The target is a bacterial acylphosphatase, a small enzyme that hydrolyses acyl phosphates.

Target sequence: MQDGPRTSLQARIQGRVQGVGFRFFVLREARGLGLTGTVANRPDGSVEVKAAGGREALEELLGRLRRGPTLSRVDHVEVQWDIPLPDMSEFTIEF

The site centres on a helix bearing Phe22, Arg23, Phe24, Leu27, Arg28 and Arg31. Around it lie the Gly19–Gly21 loop, Leu71, and the stretch from Glu90 to Phe95.

The binder is a nanobody, numbered sequentially rather than by an antibody scheme, and every replacement is made in it.

Starting sequence: QVQLVESGGGLVQAGGSLRLSCAASGSTFSFFATGWYRQAPGKQRDFLAVILVDGITSYADSVKGRFTISRDNAKNTAYLQMNSLKVEDTAVYYCAAGDEDGDELDYWGQGTQVTVSS

In silico complex, binder last:
């Protein structure tokens, strides 16, 4: 159920991150880590991730976001921890 | 170029079920993420479901538990099983597909009408 203290984060990923499969990558990685949340493209060209779960799993996700999928180039990741998020039962992709 | 053709739409009473099909031609469906969307008159197009090449699925909250996306690679066809239909599910339903290395589902069908009556 919990892998360490439960918390949340919101990340905004900047770089060449749209059009490179980033949202599908995040969906797969977050599901594999047992996290709930969402991933979406933003109009400014960034990818936004909101995720909730164990702190250790969230830190692992963040590391994966900083690397990104093969075709991406991640220039910057802005992170805010402990963001209030609605209860979500799974990780979903927004189009 | 991939061409997508939806079928299986029609008139159904509330509480009923309907299965939509999306046949692909011009390329093999098994290499694409495939999704379903709908658009009611005067509203924006809504995402419903997606299935990835490896079989991972994701659903919009509005249809979770009622709709199931699936794919039959041998028939080059994707499906949307719709159960417990409601009047608010009335819309044109679109099949879409795209490369998982891309950002969007770039290939779209022309749509099939689903009308749910009370």
């Amino acid at each position: 159920m919990q892998d360490g203290p439960r918390t949340s984060l919101q990340a905004r990923i900047q770089g060449r991150v749209q059009g490179v499969g980033f949202r599908f990558f995040v969906l797969r990685e977050a599901r594999g880590l047992g996290l709930t949340g969402t991933v979406a493209n933003r109009p400014d060209g960034s990818v936004e991730v909101k995720a909730a779960g164990g702190r250790e799993a969230l830190e692992e996700l963040l590391g994966r976001l900083r690397r990104g999928p093969t075709l991406s180039r991640v220039d910057h990741v802005e992170v805010q921890w402990d963001i209030p998020l609605p209860d979500m039962s799974e990780f979903t992709i927004e189009f | 170029q991939v061409q997508l053709v939806e079928s299986g739409g029609g008139l159904v009473q509330a509480g009923g079920s309907l299965r939509l099909s999306c046949a692909a031609s011009g390329s093999t469906f098994s290499f694409f993420a495939t999704g379903w969307y709908r658009q009611a008159p005067g509203k924006q197009r809504d995402f419903l479901a997606v299935i990835l090449v490896d079989g991972i699925t994701s659903y919009a909250d509005s249809v979770k538990g009622r709709f199931t996306i699936s794919r039959d690679n041998a028939k080059n066809t994707a499906y949307l099983q719709m159960n417990s239909l409601k009047v608010e599910d009335t819309a044109v339903y679109y099949c879409a597909a795209g490369d998982e290395d891309g950002d969007e589902l770039d290939y779209w069908g022309q749509g099939t009408q689903v009308t749910v009556s009370s």

All structures and binding outcomes here are computed, and none has been tested by experiment. Each mutant is compared with the parent, the best design so far.

Does binding survive p.Thr57Tyr intact, given that this CDR2 threonine hydrogen-bonds through its backbone to target Arg31? Yes, it is predicted to stay about level, and the parent stands. Tyrosine keeps the bond and also lies against Arg31, to no clear benefit. A main-chain bond probably cares little which side chain comes with it.

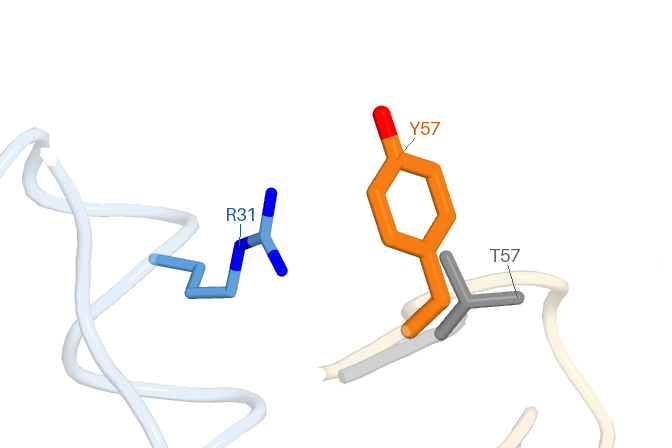
The site of p.Thr57Tyr beside target Arg31, with the old side chain gray, the new one orange and target residues blue. Only one of the repeated predictions is pictured each time, with dashes for its possible hydrogen bonds; the text goes by what most predictions agree on, which may be fewer bonds.

Consider p.Leu52Ile + p.Ser58Ala + p.Tyr59Met in CDR2. Leu52 rests on target Phe24 and Leu27, Ser58 bonds to the target's Ile93 backbone, and Tyr59 grazes target Glu90 and Thr92. Does binding rise, fall or hold? It is predicted to fall sharply, with no reliable pose. Alanine lacks serine's bonding hydroxyl, but any of the three could be responsible.

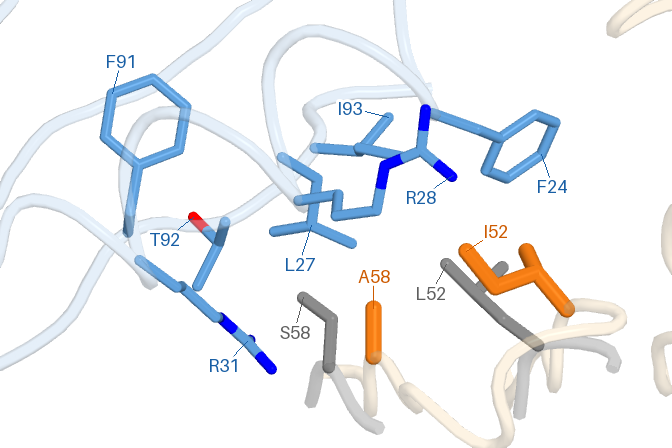
p.Leu52Ile and p.Ser58Ala near target Phe24, Leu27 and Ile93.

Would p.Val53Thr + p.Ile56Leu hurt the grip, when Val53 has no steady contact and Ile56 leans on target Leu27 and Arg28? No, the predicted grip improves greatly, and this becomes the parent. Leu56 extends its contact to target Arg31, Thr53 brushes Arg28, and binder Leu52 now meets Arg28 too. Leucine may fit the arginines' greasy stems better, though neither replacement is tried alone.

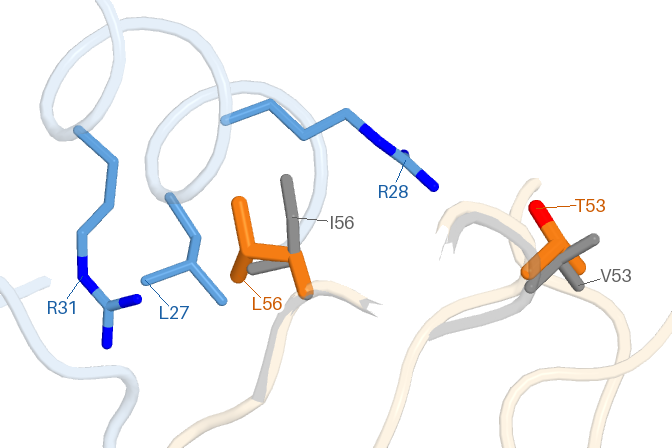
p.Val53Thr and p.Ile56Leu with target Leu27, Arg28 and Arg31.

Does p.Leu52Tyr + p.Thr57Ser + p.Leu105Tyr favour or disfavour binding? Leu52 sits on target Phe24 and Arg28, Thr57 bonds to target Arg31, and CDR3's Leu105 skims Phe24. The prediction strongly disfavours it, and no dependable pose emerges. Tyrosine may be too bulky at 52, but its effect cannot be separated from the others.

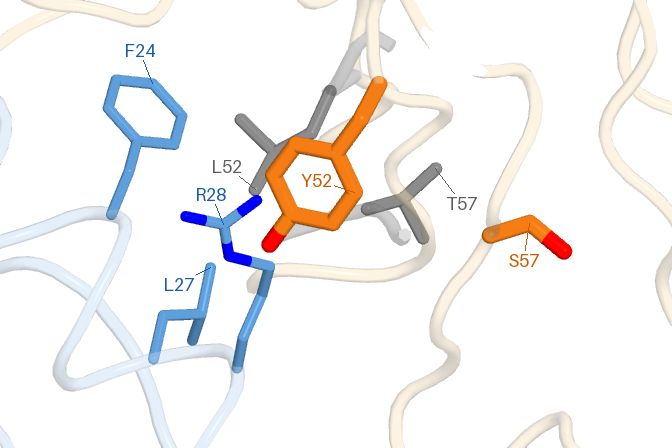
p.Leu52Tyr and p.Thr57Ser with target Phe24, Leu27 and Arg28.

Can binding withstand p.Gly102Pro, at a CDR3 glycine that lightly touches the target's Gly19–Gly21 loop? No, modelled binding weakens greatly. Binder Asp101 loses target Gly21 and Leu71, and binder Asp103 loses its bond to the target's Phe22 backbone. Proline's ring and missing amide hydrogen probably distort the turn that positions both neighbours.

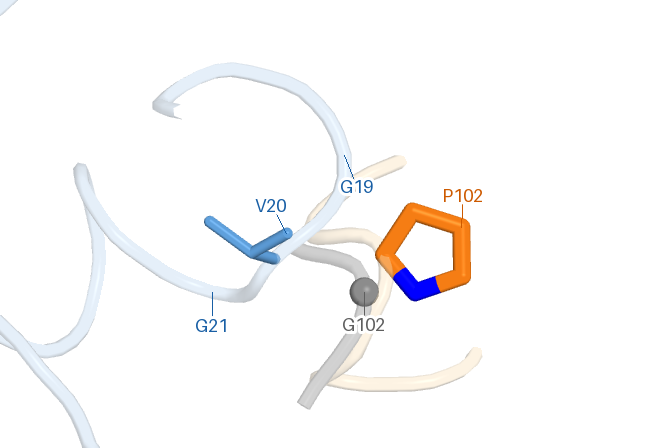
p.Gly102Pro beside target Gly19, Val20 and Gly21.

Now take p.Gly102Thr, at the same glycine beside that loop. Does it raise, lower or preserve binding? It raises predicted binding, giving a new parent. Threonine touches the same residues just as lightly, so the contacts do not explain the gain. It may steady the turn without distorting it.

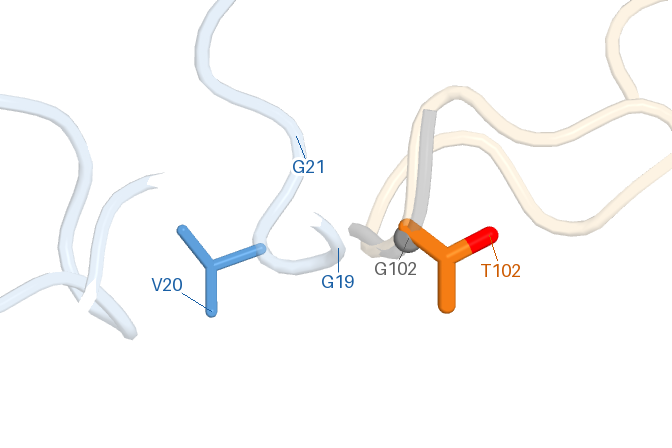
p.Gly102Thr beside target Gly19, Val20 and Gly21.

Would p.Ala33Ile + p.Leu52Val + p.Ser58Asp loosen the hold? CDR1's Ala33 meets target Phe24, Leu52 covers target Phe24 and Arg28, and Ser58 bonds to the target's Ile93 backbone. Yes, the predicted loss is large, leaving no trustworthy pose. Reshaping two partners of Phe24 could spoil the fit, as could a negative charge near the target's strand.

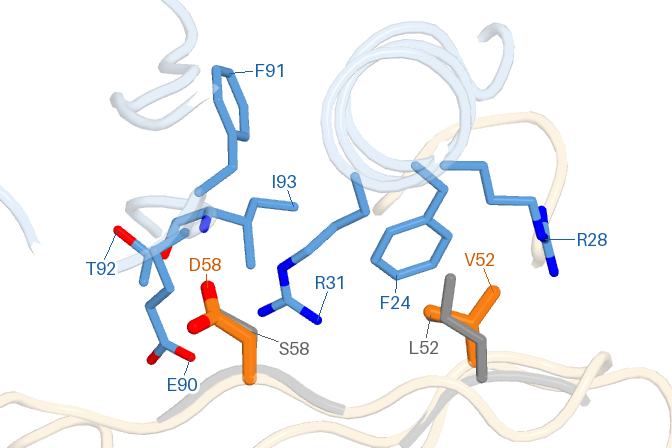
p.Leu52Val and p.Ser58Asp, laid onto the parent's pose, near target Phe24, Arg28 and Ile93.

Is p.Ala33Ile + p.Asp101Glu + p.Asp103Tyr favourable or unfavourable? Ala33 touches target Phe24, while Asp101 pairs backbones with target Gly21 and rests on target Leu71. Asp103 forms a salt bridge with target Arg23 and bonds to the target's Phe22 and Arg23 backbone. The mutant is predicted to be very unfavourable. Ile33 still meets Phe24, but Glu101 loses both contacts, and Tyr103 gives up the salt bridge and the bonds to the target's backbone. Losing this polar network is a likely cause.

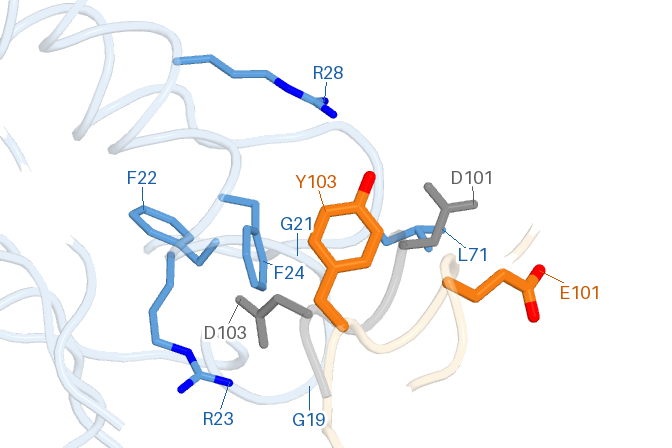
p.Asp101Glu and p.Asp103Tyr near target Gly21, Phe22, Arg23 and Leu71.

Does binding survive p.Leu52Tyr + p.Asp103Tyr, replacing the leucine on target Phe24 and Arg28 and the aspartate paired with target Arg23? No, it is computed to be far weaker, with no convincing pose. Each replacement has already appeared in a much weaker mutant, so both are suspect.

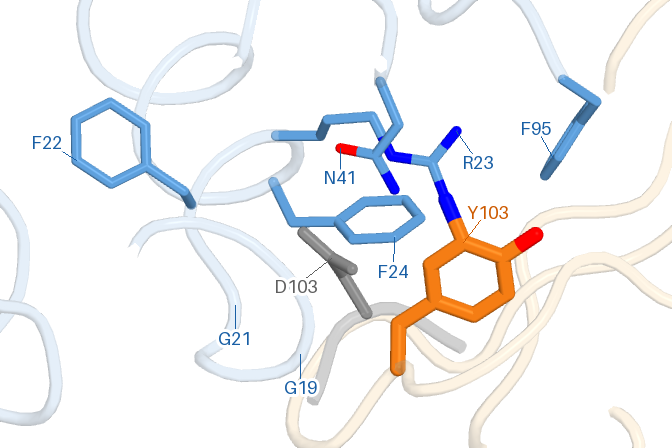
p.Asp103Tyr near target Gly21, Phe22, Arg23 and Phe24.

Consider p.Val50Ile + p.Leu52Met, where Val50 touches target Phe24 and Phe95, and Leu52 touches target Phe24 and Arg28. Which way does binding move, if at all? Down, in the prediction. Both new side chains keep the same partners, so the contacts offer no explanation. Exact shape may matter here as well as greasiness.

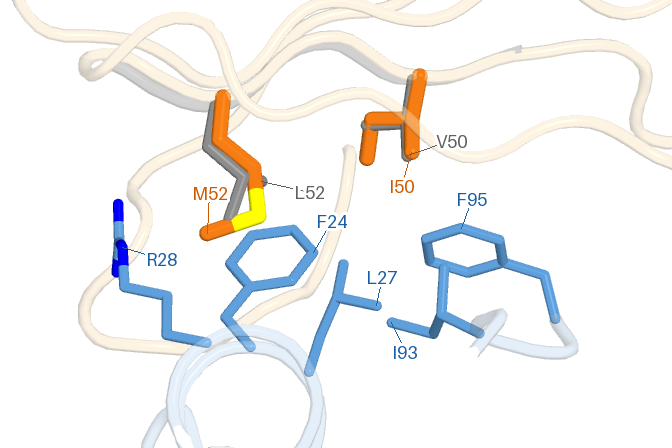
p.Val50Ile and p.Leu52Met with target Phe24, Arg28 and Phe95.

Would p.Thr57Ala + p.Asp99Lys + p.Glu100Asp harm the grip? Thr57 bonds to target Arg31, Asp99 has no lasting contact, and Glu100 leans on target Phe24 and pairs with target Arg28. No, the grip is expected to improve, and this mutant becomes the parent. Ala57 and Asp100 keep the old contacts, and Lys99 grazes Phe24. Binder Thr53 gains a hydrogen bond to Arg28, and Leu52 regains target Leu27. The shorter acid may settle Arg28 against CDR2, but no replacement can be singled out.

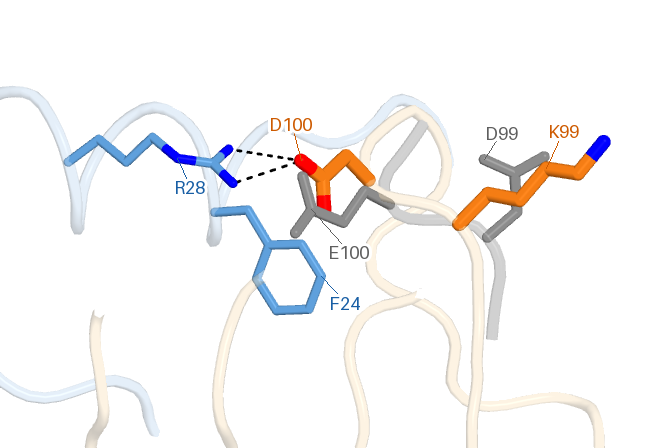
p.Asp99Lys and p.Glu100Asp with target Phe24 and Arg28.

Does p.Asp54Asn + p.Leu56Thr help or hinder, given Asp54's salt bridge to target Arg28 and Leu56's span across target Leu27, Arg28 and Arg31? It hinders predicted binding severely. Asn54 merely rests on Arg28, and Thr56 reaches only Arg31. Binder Thr53 loses its bond, and Ser58 switches from target Ile93 to Phe91. With less charge and less hydrophobic cover, CDR2 seems to slip.

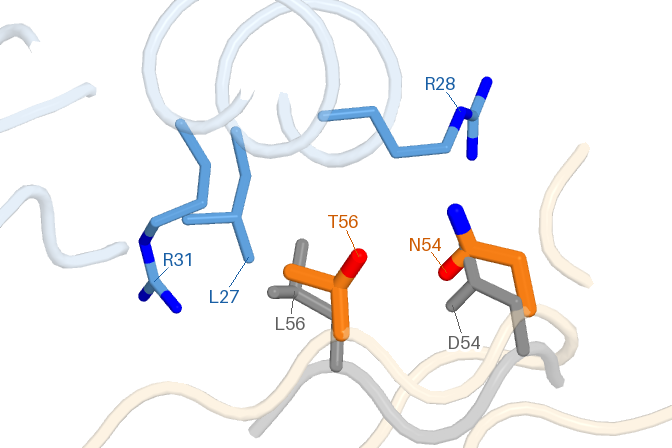
p.Asp54Asn and p.Leu56Thr with target Leu27, Arg28 and Arg31.

Does binding come through p.Asp101Phe, when Asp101 pairs backbones with target Gly21 and touches target Leu71? Yes, it is predicted to be about the same, and the parent stays. Phenylalanine keeps both contacts, suggesting that the charge here is dispensable.

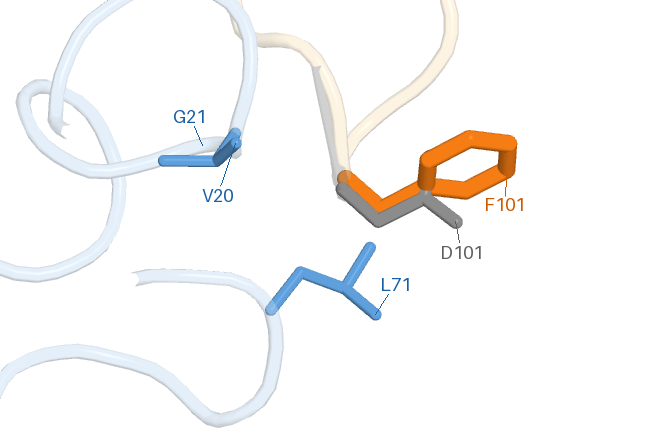
p.Asp101Phe with target Val20, Gly21 and Leu71.

Take p.Asp103Arg, at the aspartate that holds target Arg23 and the backbone at the start of the helix. Is binding raised, lowered or preserved? It is lowered greatly in the model. Arg103 only skims target Gly21 and Phe24, and binder Asp101 leaves target Gly21 and Leu71. New salt bridges, from binder Asp101 to target Arg28 and binder Glu104 to Arg23, do not compensate. A helix's first turn offers free amide hydrogens, which, along with Arg23, probably call for an acid.

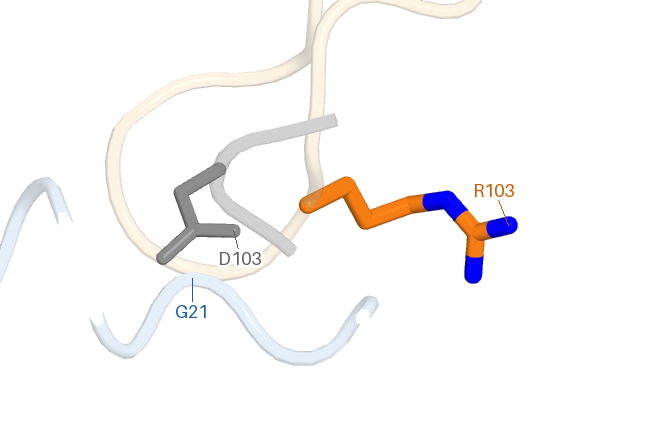
p.Asp103Arg near target Gly21, with the parent laid onto the mutant's pose.

Would p.Leu56Asp + p.Tyr59Ile + p.Leu105Pro weaken the hold? Leu56 covers target Leu27, Arg28 and Arg31, Tyr59 brushes target Thr92, and Leu105 lies on target Phe95. Yes, the predicted hold is far weaker. Asp56 trades its packing for a salt bridge to Arg31, Ile59 still brushes Thr92, and both Pro105 and binder Val50 lose Phe95. The lost hydrophobic contact plausibly outweighs the new charge pair.

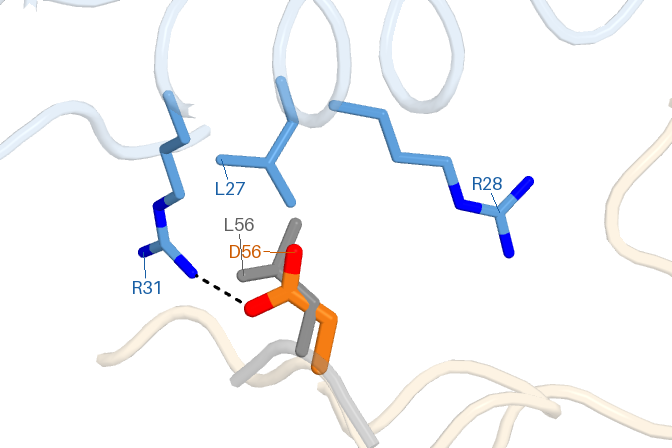
p.Leu56Asp with target Leu27, Arg28 and Arg31.

Does p.Thr53Val + p.Asp101Thr favour or disfavour binding, where Thr53 bonds to target Arg28 and Asp101 meets target Gly21 and Leu71? It does neither in the prediction, so the parent remains. Val53 cannot make the hydrogen bond, Thr101 keeps Gly21 but not Leu71, and binder Asp100 leaves target Phe24. These lost contacts appear secondary.

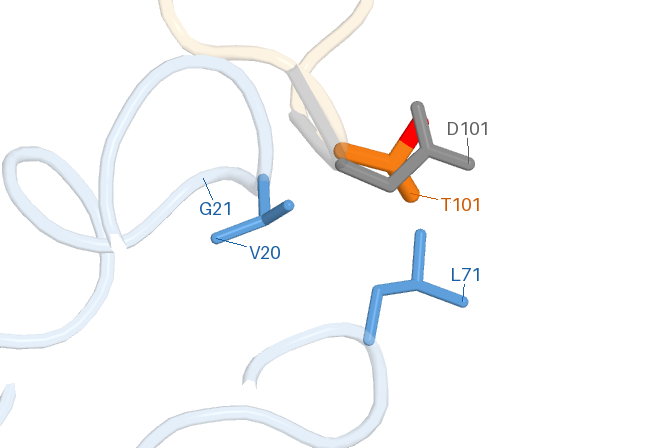
p.Asp101Thr with target Val20, Gly21 and Leu71.

The best design carries p.Val53Thr + p.Ile56Leu + p.Thr57Ala + p.Asp99Lys + p.Glu100Asp + p.Gly102Thr. It is predicted to bind far better than the start, with a confidently modelled interface.

Final sequence: QVQLVESGGGLVQAGGSLRLSCAASGSTFSFFATGWYRQAPGKQRDFLAVILTDGLASYADSVKGRFTISRDNAKNTAYLQMNSLKVEDTAVYYCAAGKDDTDELDYWGQGTQVTVSS

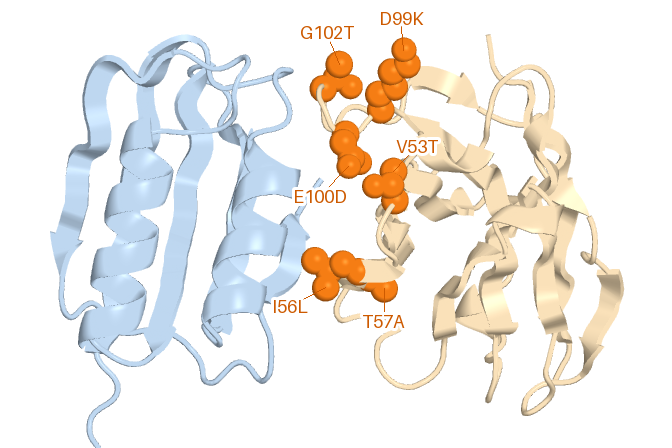
The final complex, with the target pale blue, the binder pale orange and side chains that differ from the start as orange spheres.

The predictions favour a binder that covers the target's helix with well-fitted hydrophobic side chains and meets its arginines with acids. Binder Ala33, Val50, Leu52 and Leu56 cover target Phe24, Leu27 and the arginine stems, while binder Phe47, Val50 and Leu105 lie on target Phe95. Binder Asp103 answers target Arg23 and the start of the helix, Asp54 and Asp100 answer target Arg28, and Ser58's hydroxyl reaches the target's Ile93 backbone.

Binder positions 57 and 101 bond through their main chain and accept some quite different side chains, and threonine is preferred to glycine at 102. The predictions argue most directly against proline at 102 and arginine at 103. On the weaker evidence of combined replacements, they also discourage changing Leu52 or Ser58, removing the charge at 54, or putting a small polar residue at 56.